The target was a cysteine-rich VLP domain-containing protein from Eubacteriales. Its binding site ran along several helices and adjoining loops, where many arginines and lysines lay among aromatic side chains. All structures and binding changes described here were predicted computationally rather than measured.

Target sequence: MYDREEYEWYKTHGICVRCRKAKARRGRTTCAACAAQNTERTLRYFNELTAEKRKEYSQRATEKQRERRDARYAAGLCVICGKRPPRDNRRTCALCSSKRTAAQQKQAEK

Starting minibinder, 78 residues: GHHSLSSYTYTYEITDGEFEITFTRRSSGKLIELIVIIYEEDIASELESMFEDEREDFLENLARGFAREFFEALENNQ

Substitutions were made in the binder, and each variant was compared with the reference, the best design up to that round.

## Round 1

Ile38Val, Glu48Lys and Ser49Asp were together predicted to strengthen binding and were carried forward. In strand 3, the smaller Val38 still rested against target Tyr57. In helix 2, Asp49 kept a backbone hydrogen bond to target Arg18 but lost the hydrogen bond to Arg41, while position 48 made no lasting contact before or after. These contacts did not explain the gain.

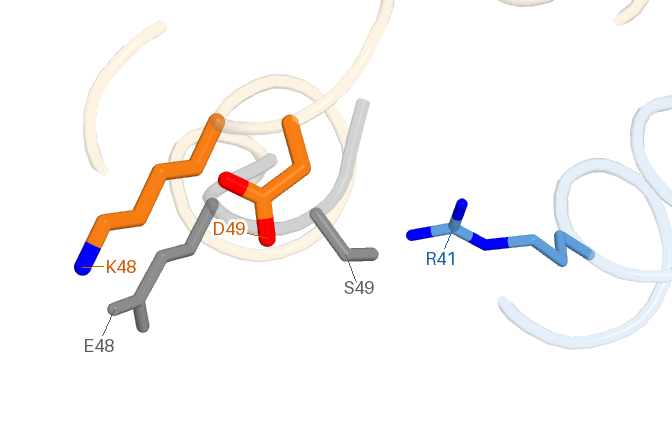
Ser49Asp and Glu48Lys with target Arg41, showing old side chains in gray, new ones in orange and target residues in blue. Throughout, dashed lines are the polar contacts of just the one model drawn; the discussion ignores those that don't recur across predictions.

## Round 2

Tyr39Leu, in the loop after strand 3, scored above the reference and replaced it. Leucine gave up the tyrosine's packing against target Glu56, Tyr57 and Arg60. Elsewhere, links to target Arg68 disappeared, while binder Glu18 gained a salt bridge to target Lys64, and binder Leu34 and Val36 met target Gln65 and Arg60, respectively. Removing the bulky ring may have let the strands settle more favorably.

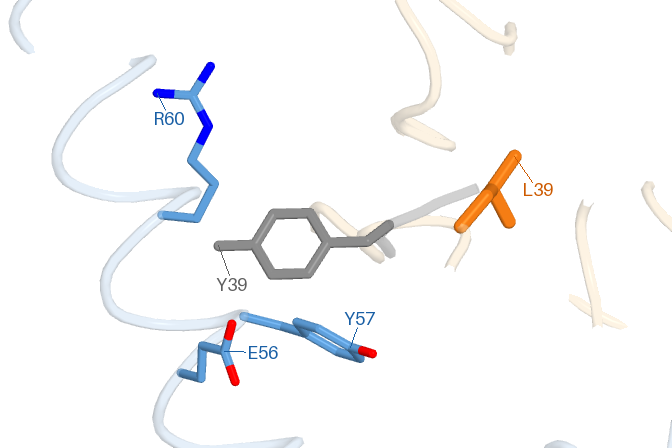
Tyr39Leu with target Glu56, Tyr57 and Arg60.

## Round 3

Asp42Glu, Glu46Asn and Phe51Tyr were jointly predicted to weaken binding. In helix 2, position 42 remained unengaged and Asn46 lost a marginal contact with target Arg41. Loop residue Tyr51 preserved the phenylalanine's packing against target Tyr2, Tyr7, Val17 and Arg18, but binder Val38 lost its backbone hydrogen bond to target Tyr57.

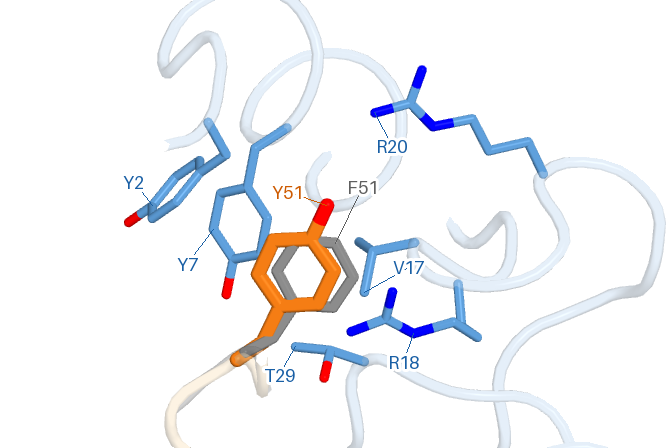
Phe51Tyr with target Tyr2, Tyr7, Val17 and Arg18.

## Round 4

The combination of Glu18Ile, Phe51Tyr and Asp53Trp scored far below the reference and could not be placed reliably on the target. Glu18 in strand 2 had formed salt bridges with target Arg60 and Lys64, and Asp53 in helix 3 had hydrogen-bonded to target Thr29. Losing these carboxylates beside a basic surface was plausibly costly, although the hydroxyl added at position 51 may also have contributed.

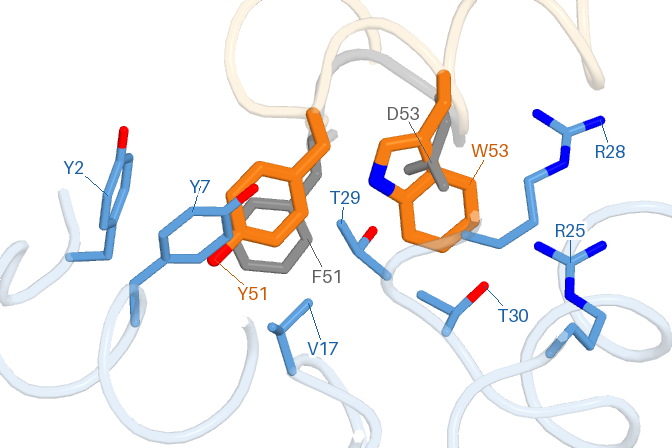
Asp53Trp and Phe51Tyr overlaid on the reference pose, with target Tyr2, Tyr7, Arg28 and Thr29.

## Round 5

With Glu18Ala, Leu34Ala and Leu62Tyr, the binder was far inferior by the score, and its placement was uncertain. Leu34 in strand 3 had lain against target Ala61 and Gln65, and Leu62 in helix 3 against target Thr42, Tyr45 and Phe46. The alanines removed charge and packing surface, while tyrosine may have crowded the helical interface.

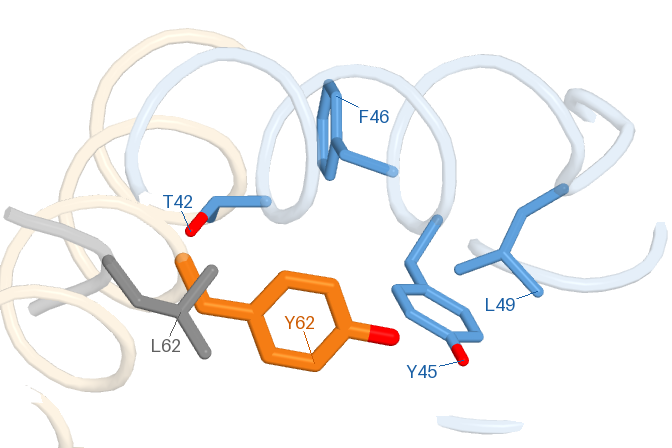
Leu62Tyr with target Thr42, Tyr45, Phe46 and Leu49.

## Round 6

Glu52Pro, at the start of helix 3, was predicted to diminish binding. Proline reached target Tyr2 and Tyr7, whereas glutamate had had no stable partner. New salt bridges formed elsewhere, but binder Glu18 lost target Arg60 and binder Ile37 lost target Tyr45. Those losses may have outweighed the gains.

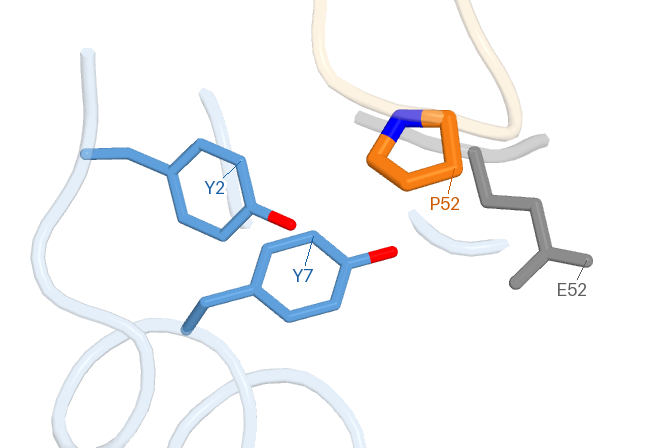
Glu52Pro with target Tyr2 and Tyr7.

## Round 7

The variant carrying Glu40Met, Glu46Asp and Phe58Ile was predicted to bind far more weakly and yielded no dependable complex. Loop residue Glu40 had paired with target Lys53 and hydrogen-bonded to Tyr57, roles poorly suited to methionine. Isoleucine removed the helix 3 ring that had covered target Arg41 and Thr42, and Asp46 shortened a side chain that had scarcely reached that arginine.

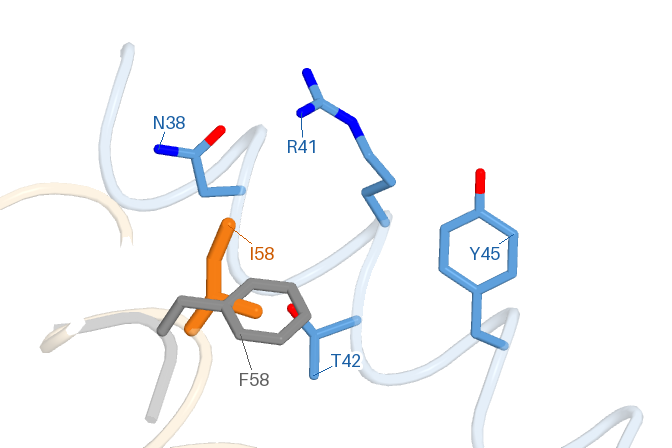
Phe58Ile with target Asn38, Arg41, Thr42 and Tyr45.

## Round 8

Glu46Asn alone scored below the reference. Its faint contact with target Arg41 vanished, as did packing between binder Ile37 and target Tyr45, although binder Asp53 gained a salt bridge to target Arg28. Glutamate's charge and reach may have mattered despite its loose contact, which could partly account for round 3.

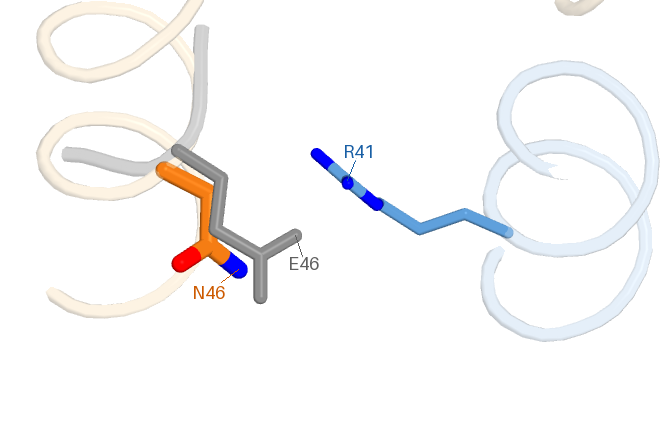
Glu46Asn with target Arg41.

## Round 9

Val36Arg, Glu40Val and Asp57Glu were predicted to weaken binding greatly, and the binder shifted on the target. Val36 in strand 3 had nestled against target Arg60, Ala61 and Lys64; arginine only grazed Ala61, perhaps repelled by its basic neighbors. Val40 lost the polar links to target Lys53 and Tyr57. In helix 3, Asp57 had bridged target Arg25 and Arg28, but Glu57 held only the former.

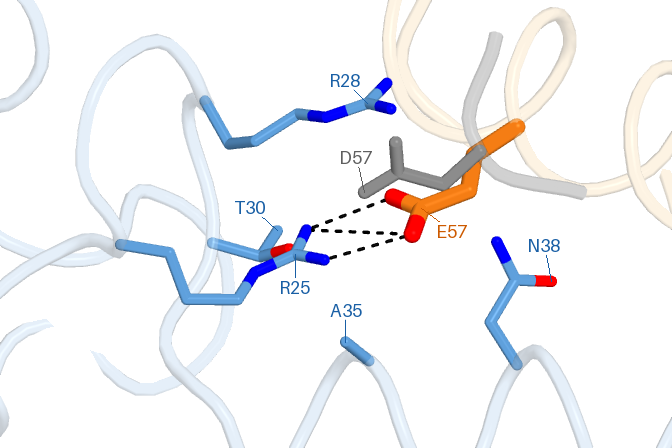
Asp57Glu with target Arg25 and Arg28.

## Round 10

Together, Glu18Leu, Val38Ile and Asn61Tyr scored far below the reference, leaving the binding mode unresolved. Leucine could not supply Glu18's salt bridges, and isoleucine restored bulk beside target Tyr57. Asn61 in helix 3 had hydrogen-bonded to target Thr39 and touched Thr42, a spot where a large ring may have fitted poorly.

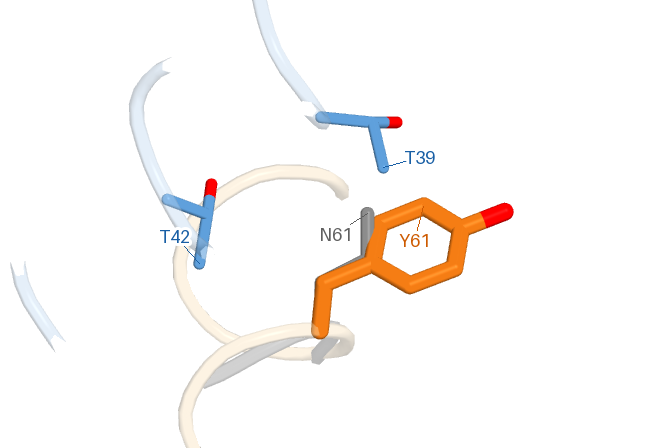
Asn61Tyr overlaid on the reference pose, with target Thr39 and Thr42.

## Round 11

Glu20Ser, Asp57Met and Phe66Val were predicted to diminish binding sharply, and no reliable arrangement emerged. The first two removed the charges that had paired with target Lys64 (from strand 2) and with target Arg25 and Arg28 (from helix 3). Valine probably could not match Phe66's coverage of target Phe46 and Leu49.

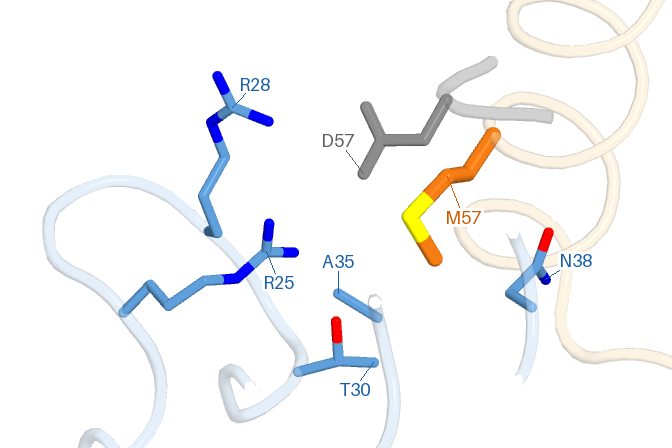
Asp57Met with target Arg25, Arg28 and Thr30.

## Round 12

Lys30Arg scored about level with the reference and was not retained. In this loop, arginine lay more fully against target Ile80 than lysine had, but also approached target Arg100. Added packing and like-charge repulsion may have offset each other.

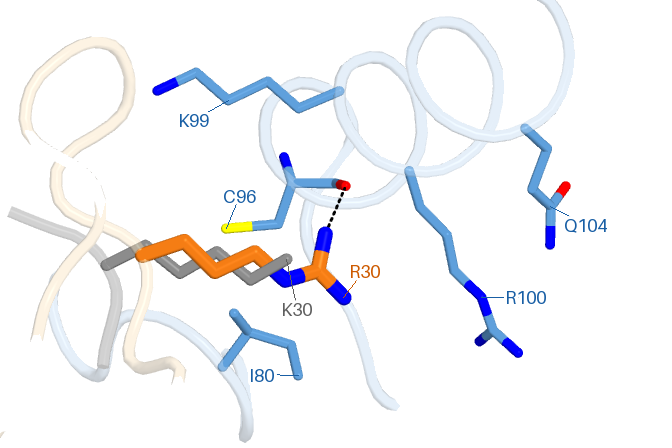
Lys30Arg with target Ile80 and Arg100.

## Round 13

The set Glu18Thr, Glu20Gln and Ile43Met was far inferior by the score. Met43 in helix 2 maintained the packing against target Tyr45, but both neutral strand 2 residues disengaged, forfeiting the salt bridges to target Arg60 and Lys64. Binder Leu34 and Val36 also lost contacts. The glutamates may thus have anchored the sheet, although their effect was not isolated.

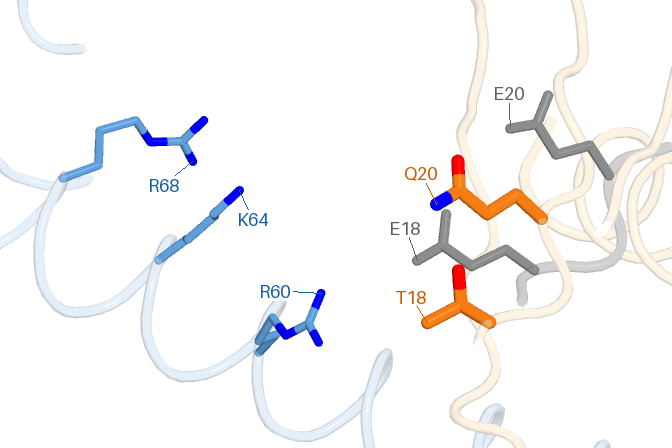
Glu18Thr and Glu20Gln with target Arg60, Lys64 and Arg68.

## Round 14

With Glu33Gln, Leu34Glu and Phe51Val, the design was predicted to bind much more weakly and could not be positioned with confidence. Glu33 in strand 3 had had no persistent contact to lose. However, Glu34 introduced charge at a packing position, and Val51 was probably too small to span target Tyr2, Tyr7, Val17 and Arg18.

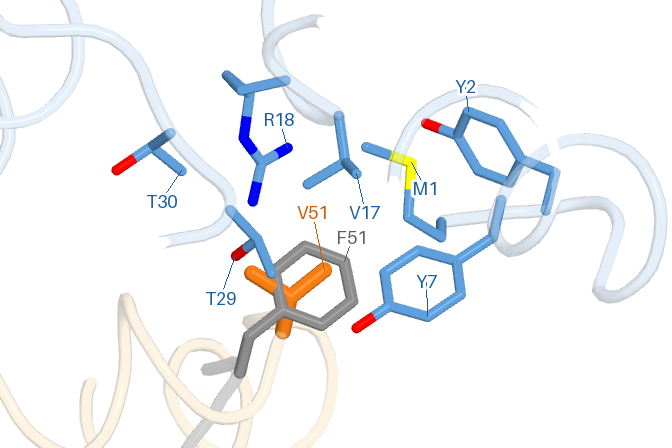
Phe51Val with target Tyr2, Tyr7, Val17 and Arg18.

## Round 15

Asn61Gln left predicted binding essentially unchanged, so the reference stood. The longer amide kept the hydrogen bond to target Thr39 and added packing there, while binder Leu62 lost contact with target Thr42. Either amide appeared to suit this polar spot.

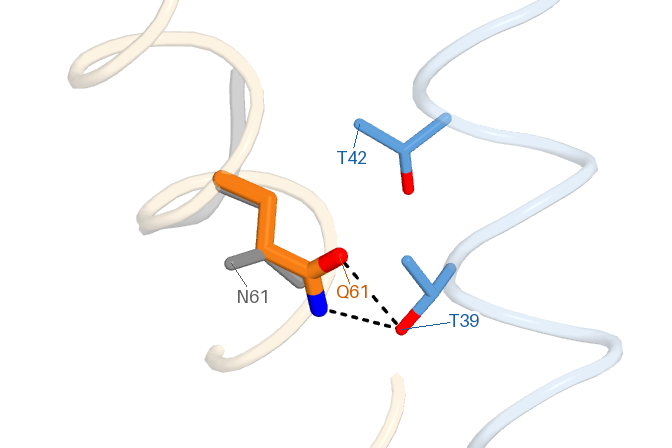
Asn61Gln with target Thr39 and Thr42.

## Round 16

Ser7Asn, Lys30Arg and Gly65Ala were predicted to boost binding, and all entered the reference. Position 7 in helix 1 stayed outside the interface, and Arg30 lay against target Arg100 despite their like charges. In helix 3, Ala65 packed against target Phe46, which glycine had only brushed. The added methyl may have filled a gap and steadied the helix, but although Lys30Arg alone had been neutral, Gly65Ala was not tested separately.

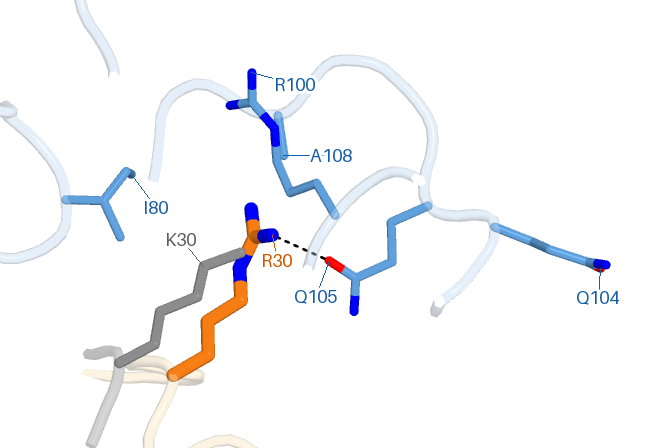
Lys30Arg with target Ile80, Arg100 and Gln104.

## Round 17

Leu34Asn, Glu40Arg and Glu54Tyr scored far below the new reference, with no trustworthy bound structure. Glu54 in helix 3 had formed a salt bridge with target Arg18, which tyrosine could not reproduce. Arg40 reversed the charge facing target Lys53, and Asn34 made a packing residue polar; any of these might have been harmful.

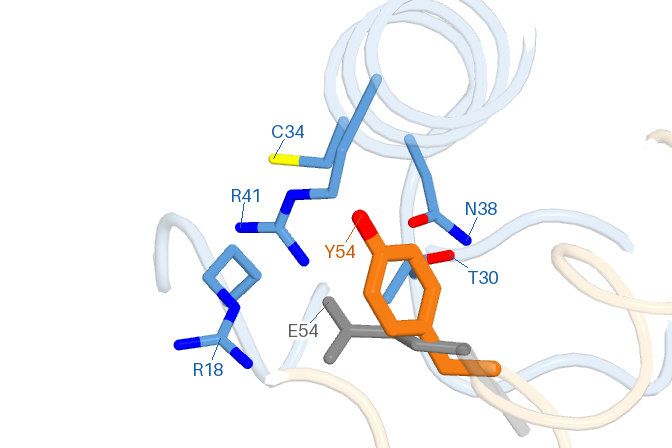
Glu54Tyr overlaid on the reference pose, with target Arg18, Thr30 and Asn38.

## Round 18

Thr15Glu was comparable to the reference by the score and was not kept. This previously unengaged strand 1 position gained a salt bridge to target Arg68, while binder Val36 lost contact with target Lys64. An extra ion pair at the periphery apparently offered little net benefit.

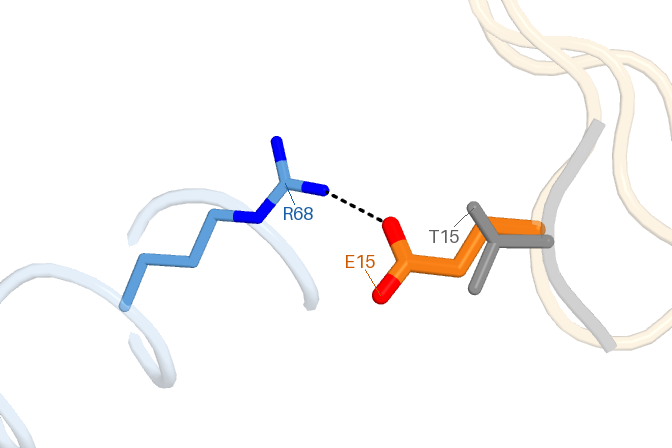
Thr15Glu with target Arg68.

## Round 19

Arg25Phe, Val38Ala and Ala65Thr were predicted to weaken binding severely, and the complex was poorly defined. Binder Arg25 in strand 2 had made no stable target contact. Ala38 offered less surface to target Tyr57, and the branched, polar Thr65 may have suited neither its helix nor target Phe46.

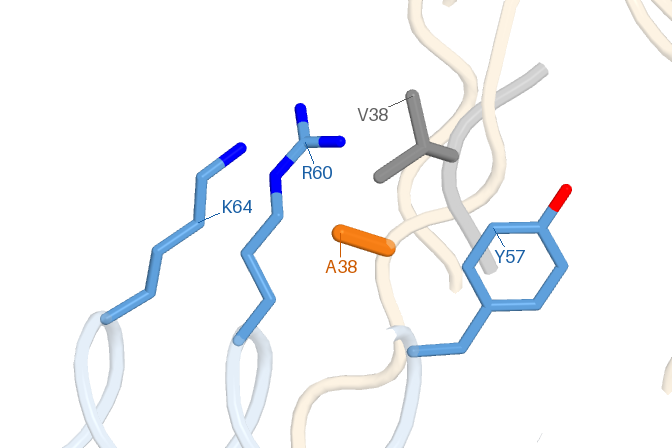
Val38Ala with target Tyr57, Arg60 and Lys64.

## Final design and target preferences

The best design came from round 16 and scored far above the start, with a confidently predicted interface. It carried Ser7Asn, Lys30Arg, Ile38Val, Tyr39Leu, Glu48Lys, Ser49Asp and Gly65Ala.

Final sequence: GHHSLSNYTYTYEITDGEFEITFTRRSSGRLIELIVIVLEEDIASELKDMFEDEREDFLENLARAFAREFFEALENNQ

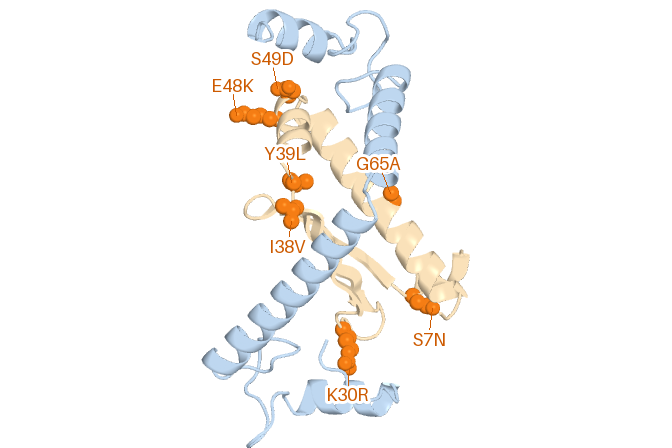
The final complex, with the target in pale blue, the binder in pale orange and side chains differing from the start as orange spheres.

The predictions favored acidic binder residues facing the target's basic ones: Glu18 and Glu20 at the Arg60 and Lys64 patch, Glu40 at Lys53, Glu46 at Arg41, Glu54 at Arg18, and Asp53 and Asp57 at the loop bearing Arg25 and Arg28.

They also favored closely fitted nonpolar side chains. Binder Leu34, Val36 and Val38 lined the target helix from Tyr57 to Gln65, and binder Phe51 lay against target Tyr2 and Tyr7. Binder Phe58, Leu62, Ala65 and Phe66 covered the target surface from Arg41 to Leu49, beside an amide at binder position 61. Leucine was preferred to tyrosine at binder position 39.

Changes to avoid, by these predictions, included Glu46Asn, Glu52Pro and combinations that stripped interface carboxylates or altered the size or polarity of packing residues, although individual contributions within those combinations remained uncertain. Adding a contact did not by itself ensure tighter predicted binding.